# Shaping a nanobody against a DUF3168 protein

An arginine on one of the target's strands offers a binder several holds: a charged tip, a long stem to pack against and a backbone that can form hydrogen bonds. It lies beside a helical surface on a DUF3168 domain-containing protein from Paenibacillaceae, and our binder is a nanobody (VHH). All structures and binding outcomes here come from computation, not measurement.

Target sequence: MNKVISLRIALRTLLGAVHSRVFYEIAPEDAEYPLGSFLLSNSYDDGTMENFVLEVDGWDSPEDGDTTALETLMDAFDKAIHKQVIRTNGMAFIIYRENRLPLDDPDKRLRGRRIIYQVRTFGGG

Starting nanobody: DVQLQESGGGLVQAGGSLRLSCAASGSLSSMRIVGWWRQAPGKEREFVARILNDGDTGLADSVKGRFTISIDSAENTLALQMNRLKPEDTAVYYCFAFRNELYWGQGTQVTVSS

Residues are numbered sequentially along each chain, not by an antibody scheme. At the start, the nanobody's CDR3 loop pairs with the backbone of that arginine, target Arg87, and packs on target Ala10, Thr13, Leu14 and Ile86. Framework residues Trp37 and Phe47 rest on the helix spanning target Arg12 to Ala17. Every substitution below is in the nanobody.

## Variant 1

Would Arg32Lys/Leu52Phe/Asn100Ala leave the nanobody binding any differently from the starting design?

Result: Yes, it is predicted to bind more strongly. In CDR1, residue 32 trades a hydrogen bond to target Gln84 for one to the backbone of target Lys79. In CDR2, Phe52 packs on target Lys79 and Ala80, where leucine had no steady contact. In CDR3, Ala100 keeps the backbone bond to target Arg87 and adds packing.

The pose shifts, giving binder Asp54 and Asp56 salt bridges to Lys79, while binder Phe96 leaves target Thr13 and binder Leu102 loses its backbone bond to Arg87. The added hold around Lys79 probably outweighs these losses. All three substitutions carry forward, sharing the credit.

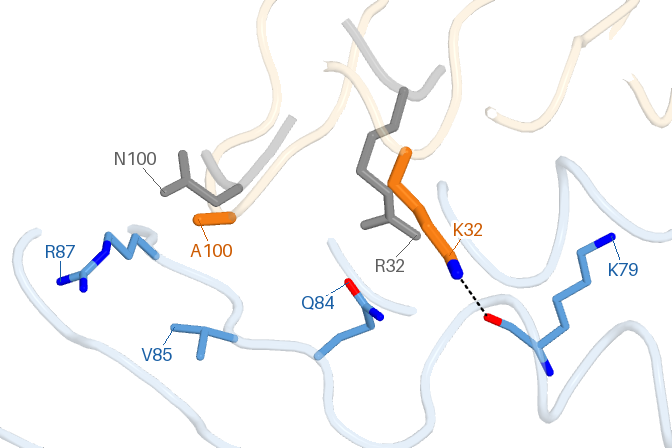
Asn100Ala and Arg32Lys beside target Lys79, Gln84, Val85 and Arg87, with old side chains gray, new ones orange and target residues blue. Only one of the repeated predictions is pictured each time, with dashes for its possible hydrogen bonds; the text follows the consensus of the predictions, so the two can differ.

## Variant 2

Is Arg50Lys/Asp54Glu predicted to gain affinity over the best design so far?

Result: No, predicted affinity drops sharply. In CDR2, Arg50 packed on target Ala17 and hydrogen-bonded to its backbone, while Asp54 paired with target Lys79. Both charges survive, yet the model finds no reliable pose, so shape or reach may matter too.

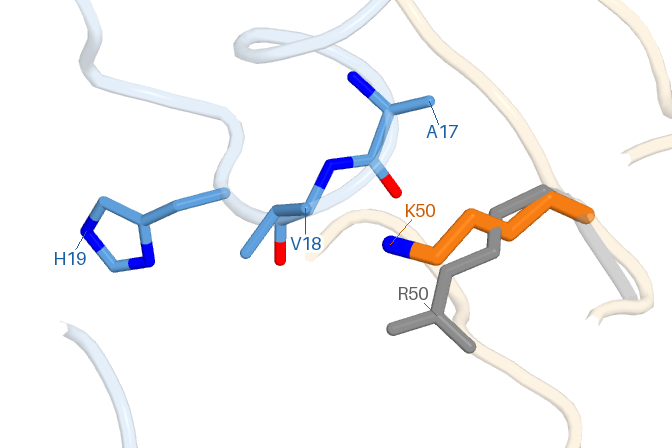
Arg50Lys near target Ala17, Val18 and His19, overlaid on the earlier pose.

## Variant 3

Does Arg50Lys/Asp54Tyr retain less predicted affinity than the best design so far?

Result: Yes, far less, and its placement is again uncertain. Tyrosine cannot replace the salt bridge to target Lys79, and lysine lacks the flat guanidinium group that arginine can lay against a surface. Arg50Lys is a shared suspect, but position 54 changes both times.

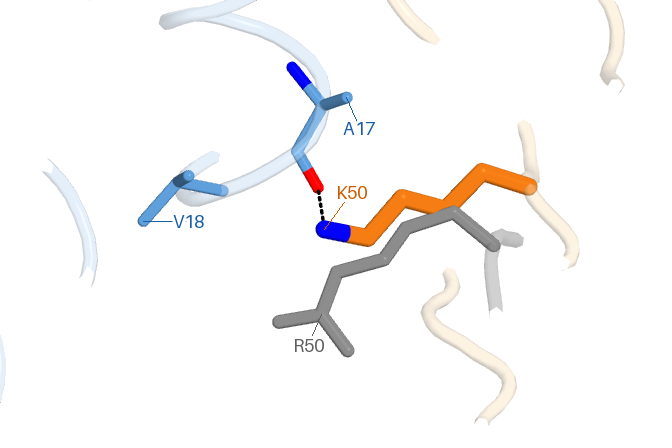
Arg50Lys beside target Ala17 and Val18.

## Variant 4

What happens to predicted binding with Lys32Leu/Ile33Ser/Ala100Ser?

Result: It gets much weaker, with no dependable pose. Leucine's side chain cannot make Lys32's hydrogen bond to the backbone of target Lys79. Ile33 only grazed target Leu14, though it may support CDR1 from within. Serine at 100 should still permit backbone pairing with target Arg87, making the CDR1 changes likelier causes.

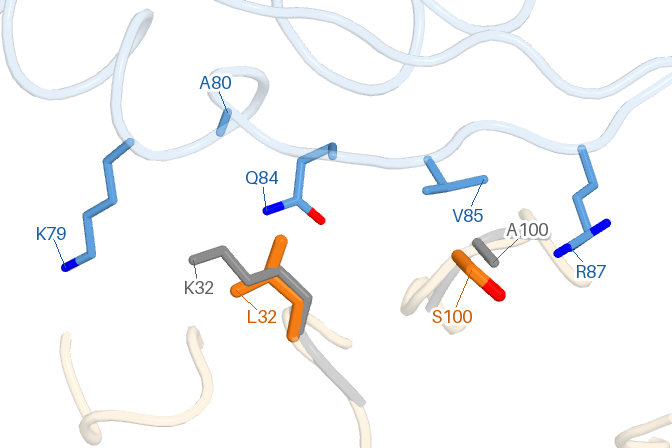
Ala100Ser and Lys32Leu near target Lys79, Gln84 and Arg87, overlaid on the earlier pose.

## Variant 5

Would Ile33Ser/Asp54Ser/Ala100Gly bind any differently from the best design so far?

Result: Yes, far more weakly by prediction, and it cannot be placed with confidence. Ser54 lacks the charge that paired with target Lys79, and Gly100 has no methyl group to set against target Arg87. Ile33Ser recurs, hinting that a residue with little target contact can still matter.

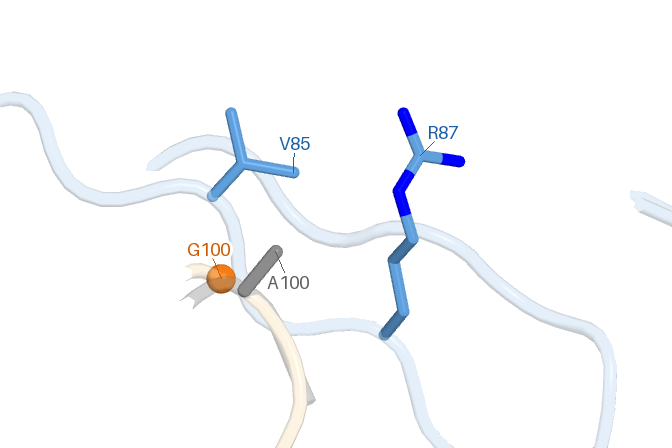
Ala100Gly near target Val85 and Arg87, overlaid on the earlier pose.

## Variant 6

Is Phe96Trp/Ala100Trp/Glu101Trp/Leu102Val expected to raise affinity?

Result: No, it greatly reduces predicted affinity. Within CDR3, Trp96 packs on target Thr13, Leu14 and Ala17, where phenylalanine only brushed Ala17. Trp100 keeps its hold on target Arg87 and adds Val85, while Trp101 lies on Arg87 as glutamate did. Val102, however, hardly reaches target Thr13, whereas leucine covered both it and Ala10. That lost packing, or strain from the bulky rings, may outweigh the new contacts.

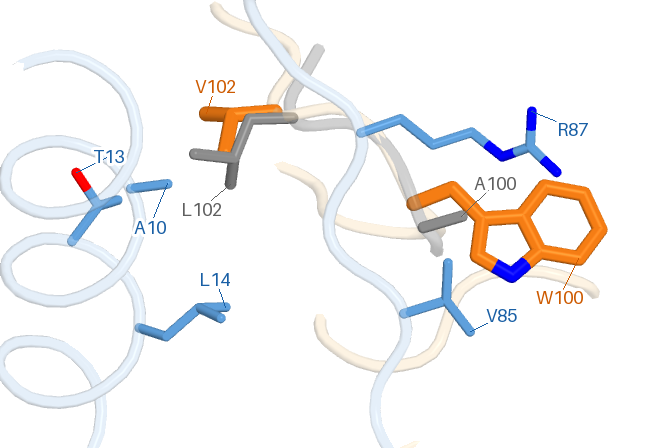
Ala100Trp and Leu102Val among target Ala10, Thr13, Leu14, Val85 and Arg87.

## Variant 7

Does Lys32Trp/Ile33Val/Asp56Ala/Phe96Met retain less predicted affinity than the best design so far?

Result: Yes, much less, and no clear pose emerges. The substitutions remove the lysine that bonded to the backbone of target Lys79 and an aspartate that paired with its charge. Positions 33 and 96 had only light contact with target Leu14 and Ala17, respectively. The cause cannot be narrowed to one change.

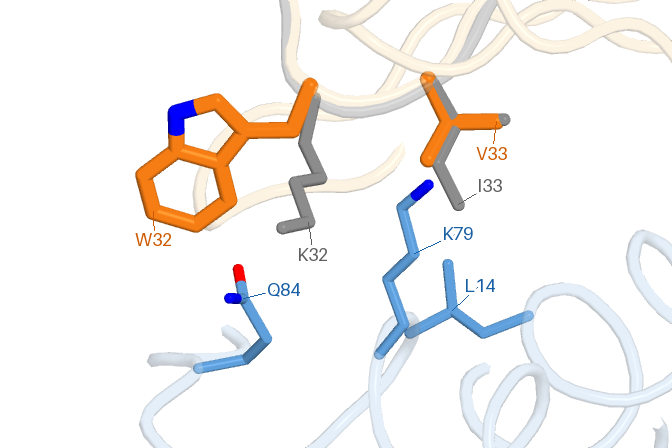
Lys32Trp and Ile33Val near target Leu14, Lys79 and Gln84, overlaid on the earlier pose.

## Variant 8

How does predicted binding respond to Phe52Ile/Phe98Trp/Leu102Phe?

Result: It weakens greatly. Ile52 loses the ring's packing on target Lys79 and Ala80. In CDR3, Trp98 touches target Leu14, Gln84 and Ile86 just as phenylalanine did, and Phe102 adds target Leu14 to Ala10 and Thr13. Binder Lys32 gains a hydrogen bond to Gln84, but binder Asp56 loses its salt bridge. A looser CDR2 or a crowded CDR3 could be responsible.

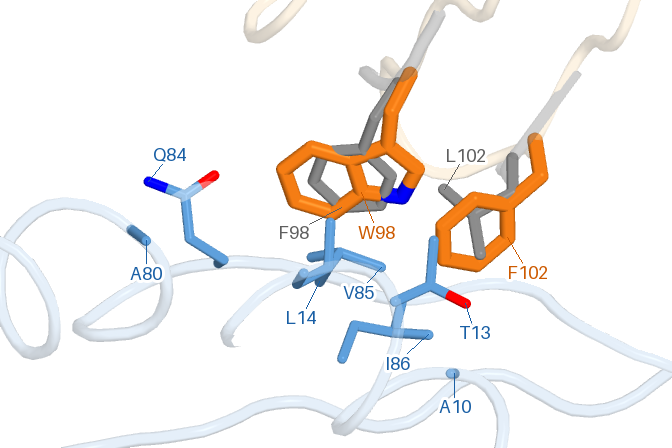
Phe98Trp and Leu102Phe against target Ala10, Thr13, Leu14, Gln84 and Ile86.

## Variant 9

Would Ile33Pro/Phe52Val/Phe98Lys/Leu102Phe change how strongly the nanobody binds?

Result: Yes, predicted binding is far weaker, and the pose is unresolved. Lys98 puts a charge where phenylalanine met the oily target residues Leu14 and Ile86. Val52 removes the ring from target Lys79, Pro33 constrains the CDR1 backbone, and Phe102 adds bulk where leucine met target Ala10 and Thr13. Any of these could hurt.

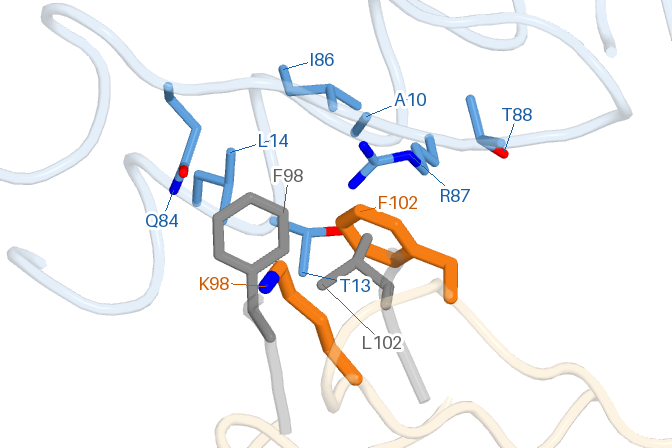
Leu102Phe and Phe98Lys near target Ala10, Thr13, Leu14 and Ile86.

## Variant 10

Is Arg50Leu/Phe52Gln/Phe96Ala/Ala100Phe a predicted gain in affinity?

Result: No, it is a large predicted loss, without a trustworthy pose. Leu50 cannot make arginine's hydrogen bond to target Ala17, and Gln52 offers no ring to target Lys79 and Ala80. Ala96 removes a ring that skimmed Ala17, while Phe100 adds one beside target Arg87. The CDR2 losses are plausible causes, though not isolated.

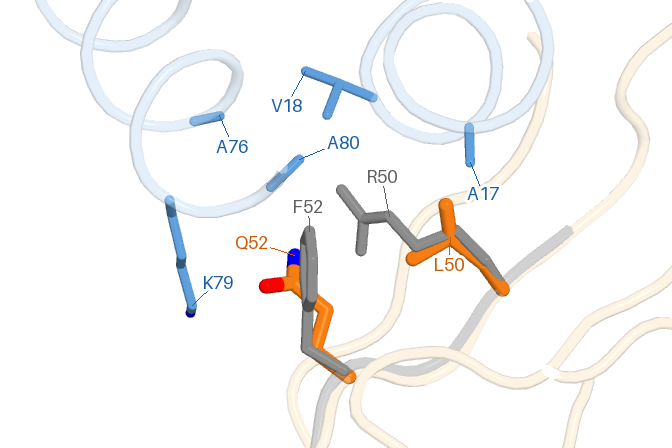
Phe52Gln and Arg50Leu near target Ala17, Lys79 and Ala80, overlaid on the earlier pose.

## Variant 11

Does Lys32Arg/Phe52Leu/Asp54Ser/Ala100Gly retain less predicted affinity than the best design so far?

Result: Yes, it retains less, though the fall is not drastic. Arg32 returns to target Gln84, Leu52 merely brushes target Ala17, and Ser54 has no steady contact, so all three let go of target Lys79. Gly100 keeps the backbone bond to target Arg87 but not the packing.

As the pose shifts, binder Trp37 loses target Gly16, and binder Phe47 loses Gly16 and Ala17. New contacts from binder Ile33, Glu44 and Phe96, to target Ala17, Arg8 and Thr13 respectively, apparently fail to compensate. Since Ser54 and Gly100 allow a pose here, suspicion in variant 5 leans toward Ile33Ser.

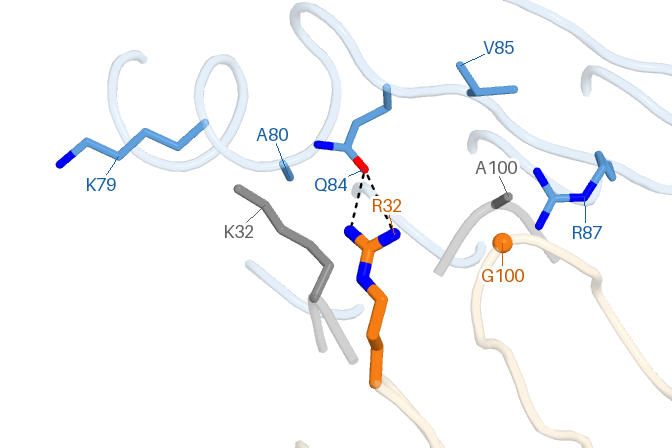
Ala100Gly and Lys32Arg beside target Lys79, Gln84 and Arg87.

## Variant 12

What happens to predicted binding if we take Ile33Leu/Phe52Leu/Asp54Asn/Leu102Glu?

Result: It gets far weaker, and the nanobody docks differently. Glu102 leaves target Ala10 and Thr13 for a hydrogen bond to target Tyr96 and a salt bridge to target Arg120. Leu33 moves to target Phe122, Leu52 moves to target Arg87 and Ala92, and Asn54 has no steady partner. A charge at 102 probably suits the original patch poorly, especially with the hold on target Lys79 weakened.

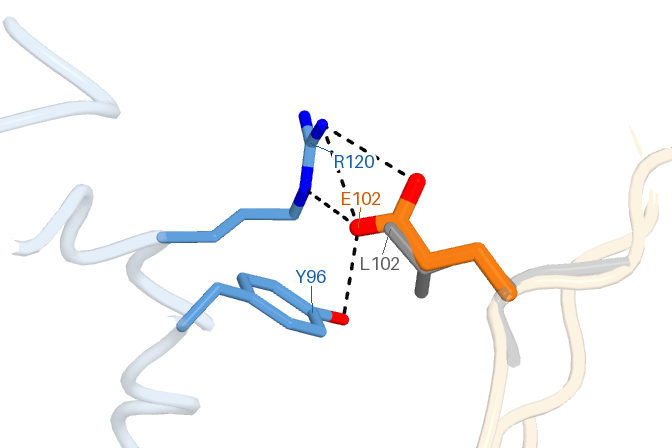
Leu102Glu beside target Tyr96 and Arg120, with the old binder overlaid on the new pose.

## Variant 13

Would Phe52Tyr/Ala100Ser/Glu101Leu bind any differently from the best design so far?

Result: No, predicted binding is essentially the same. Tyr52 leaves target Lys79 and Ala80 and just touches Val18. Ser100 keeps its hold on target Arg87 and adds Val85, while Leu101 packs on Arg87 without needing a charge. Binder Asp56 loses its salt bridge, but binder Lys32, Arg45 and Phe96 gain contacts with target Gln84, Arg12 and Thr13, respectively. Gains and losses seem to cancel, and variant 1 stays the best design so far.

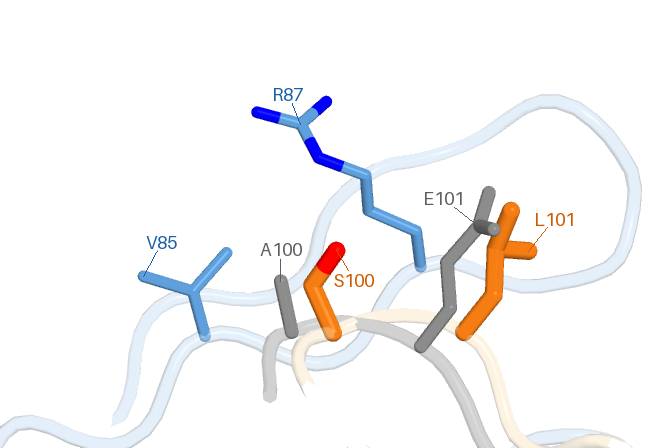
Ala100Ser and Glu101Leu beside target Val85 and Arg87.

## Variant 14

Is Phe52Leu/Leu102Asp predicted to improve affinity?

Result: No, predicted affinity falls steeply and the docking is uncertain. The ring that packed on target Lys79 and Ala80 is gone, and a short, charged side chain replaces leucine at target Ala10 and Thr13. Leu52 permits a pose in the starting design, so Asp102 is the stronger suspect.

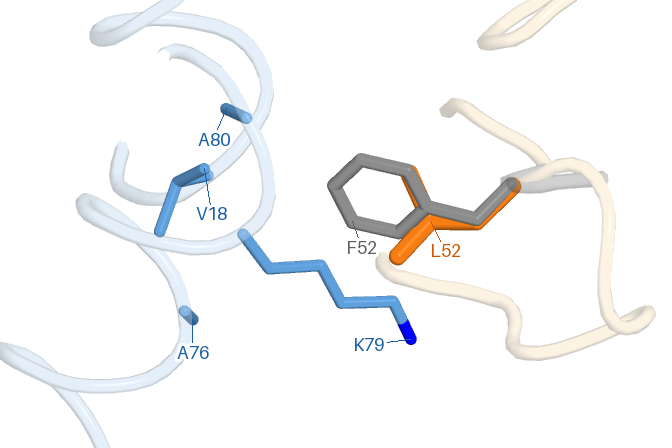
Phe52Leu near target Val18, Ala76, Lys79 and Ala80, overlaid on the earlier pose.

## Variant 15

Does Arg50Lys/Phe52Leu/Leu102Val retain less predicted affinity than the best design so far?

Result: Yes, far less, with no convincing pose. The residues that packed on target Ala17, on Lys79 and Ala80, and on Ala10 and Thr13 all become smaller. Each substitution has appeared in an earlier weakened variant, and their effects remain entangled.

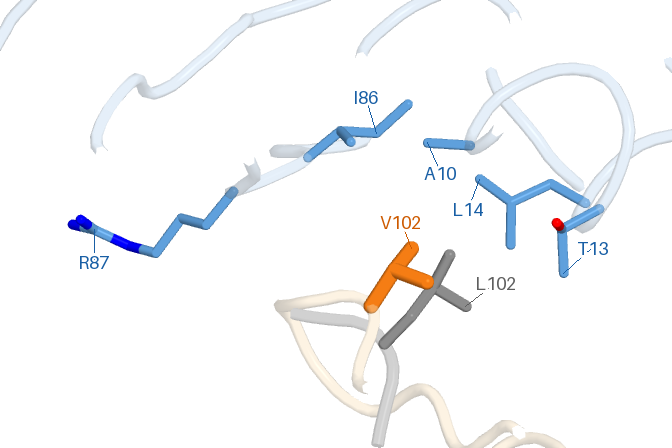
Leu102Val near target Ala10, Thr13 and Leu14.

## Variant 16

What does Asn53Asp/Asp56Glu do to predicted binding?

Result: It improves. Glu56 keeps the salt bridge to target Lys79, and position 53 has no steady contact before or after. The contacts do not explain the gain, although extra negative charge in CDR2 may attract the lysine from a distance. Both substitutions carry forward.

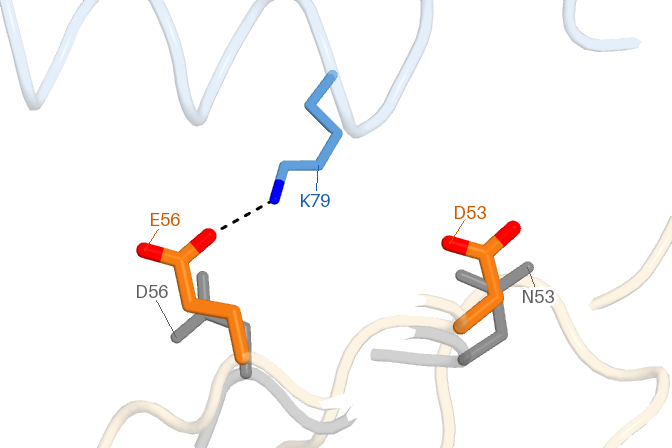
Asp56Glu and Asn53Asp with target Lys79.

## Variant 17

Would Ser29Leu/Lys32Tyr/Glu56Asp/Glu101Val bind any differently from the best design so far, now variant 16?

Result: Yes, it is predicted to bind more strongly. Tyr32 bonds to the backbone of target Lys79 and packs on target Gln84, as lysine does in variant 16, but brings no positive charge toward Lys79. Asp56 keeps the salt bridge, Leu29 makes no steady contact, and Val101 only grazes target Arg87, where glutamate packed. Binder Arg50 loses its hydrogen bond to target Ala17, and binder Asp61 its salt bridge to target Arg21. Reduced repulsion or a better-shaped CDR1 might explain the gain, which the contacts alone do not. All four substitutions are kept.

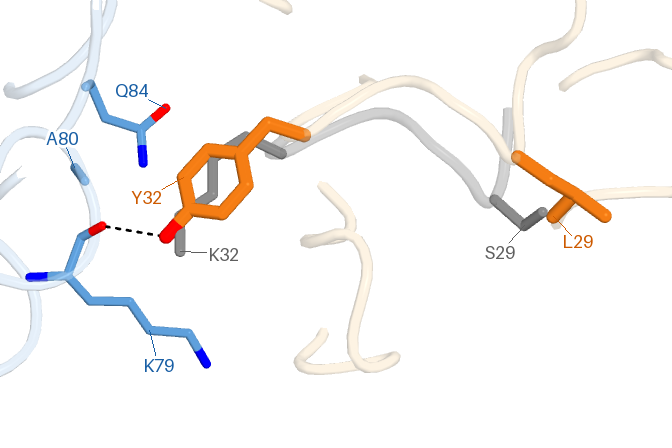
Lys32Tyr and Ser29Leu with target Lys79, Ala80 and Gln84.

## The resulting design

Variant 17 is the best overall, with a confidently modelled interface and predicted binding far stronger than at the start. Its net changes are Ser29Leu/Arg32Tyr/Leu52Phe/Asn53Asp/Asn100Ala/Glu101Val.

Final nanobody: DVQLQESGGGLVQAGGSLRLSCAASGSLLSMYIVGWWRQAPGKEREFVARIFDDGDTGLADSVKGRFTISIDSAENTLALQMNRLKPEDTAVYYCFAFRAVLYWGQGTQVTVSS

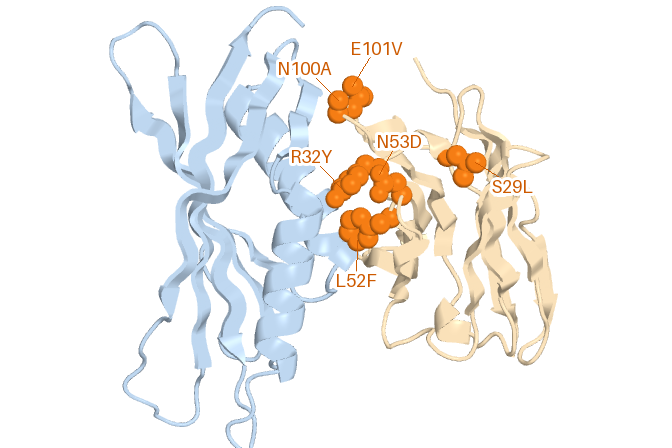
The final complex, with the target pale blue, the binder pale orange and side chains that differ from the start as orange spheres.

## What this target wants

The predictions favor surrounding target Lys79 with acidic side chains at binder positions 54 and 56, phenylalanine at 52, and a residue at 32 that bonds to its backbone, such as tyrosine or lysine. Aspartate is the supported choice at 54, while 56 also accepts glutamate.

They also favor hydrophobic cover for the neighboring helix and strand: binder Phe98 on target Leu14 and Ile86, binder Leu102 on target Ala10 and Thr13, and framework Trp37, Phe47 and Trp104 along target Thr13, Gly16 and Ala17. At target Arg87, alanine or serine at binder position 100 supports backbone pairing, and 101 needs no charge.

They disfavor charges at binder positions 98 and 102, several bulky additions to CDR3 at once, aliphatic residues at 52, and replacing binder Ile33 or Arg50, which packs on target Ala17. Because every variant combines substitutions, these preferences are inferences from the predicted outcomes.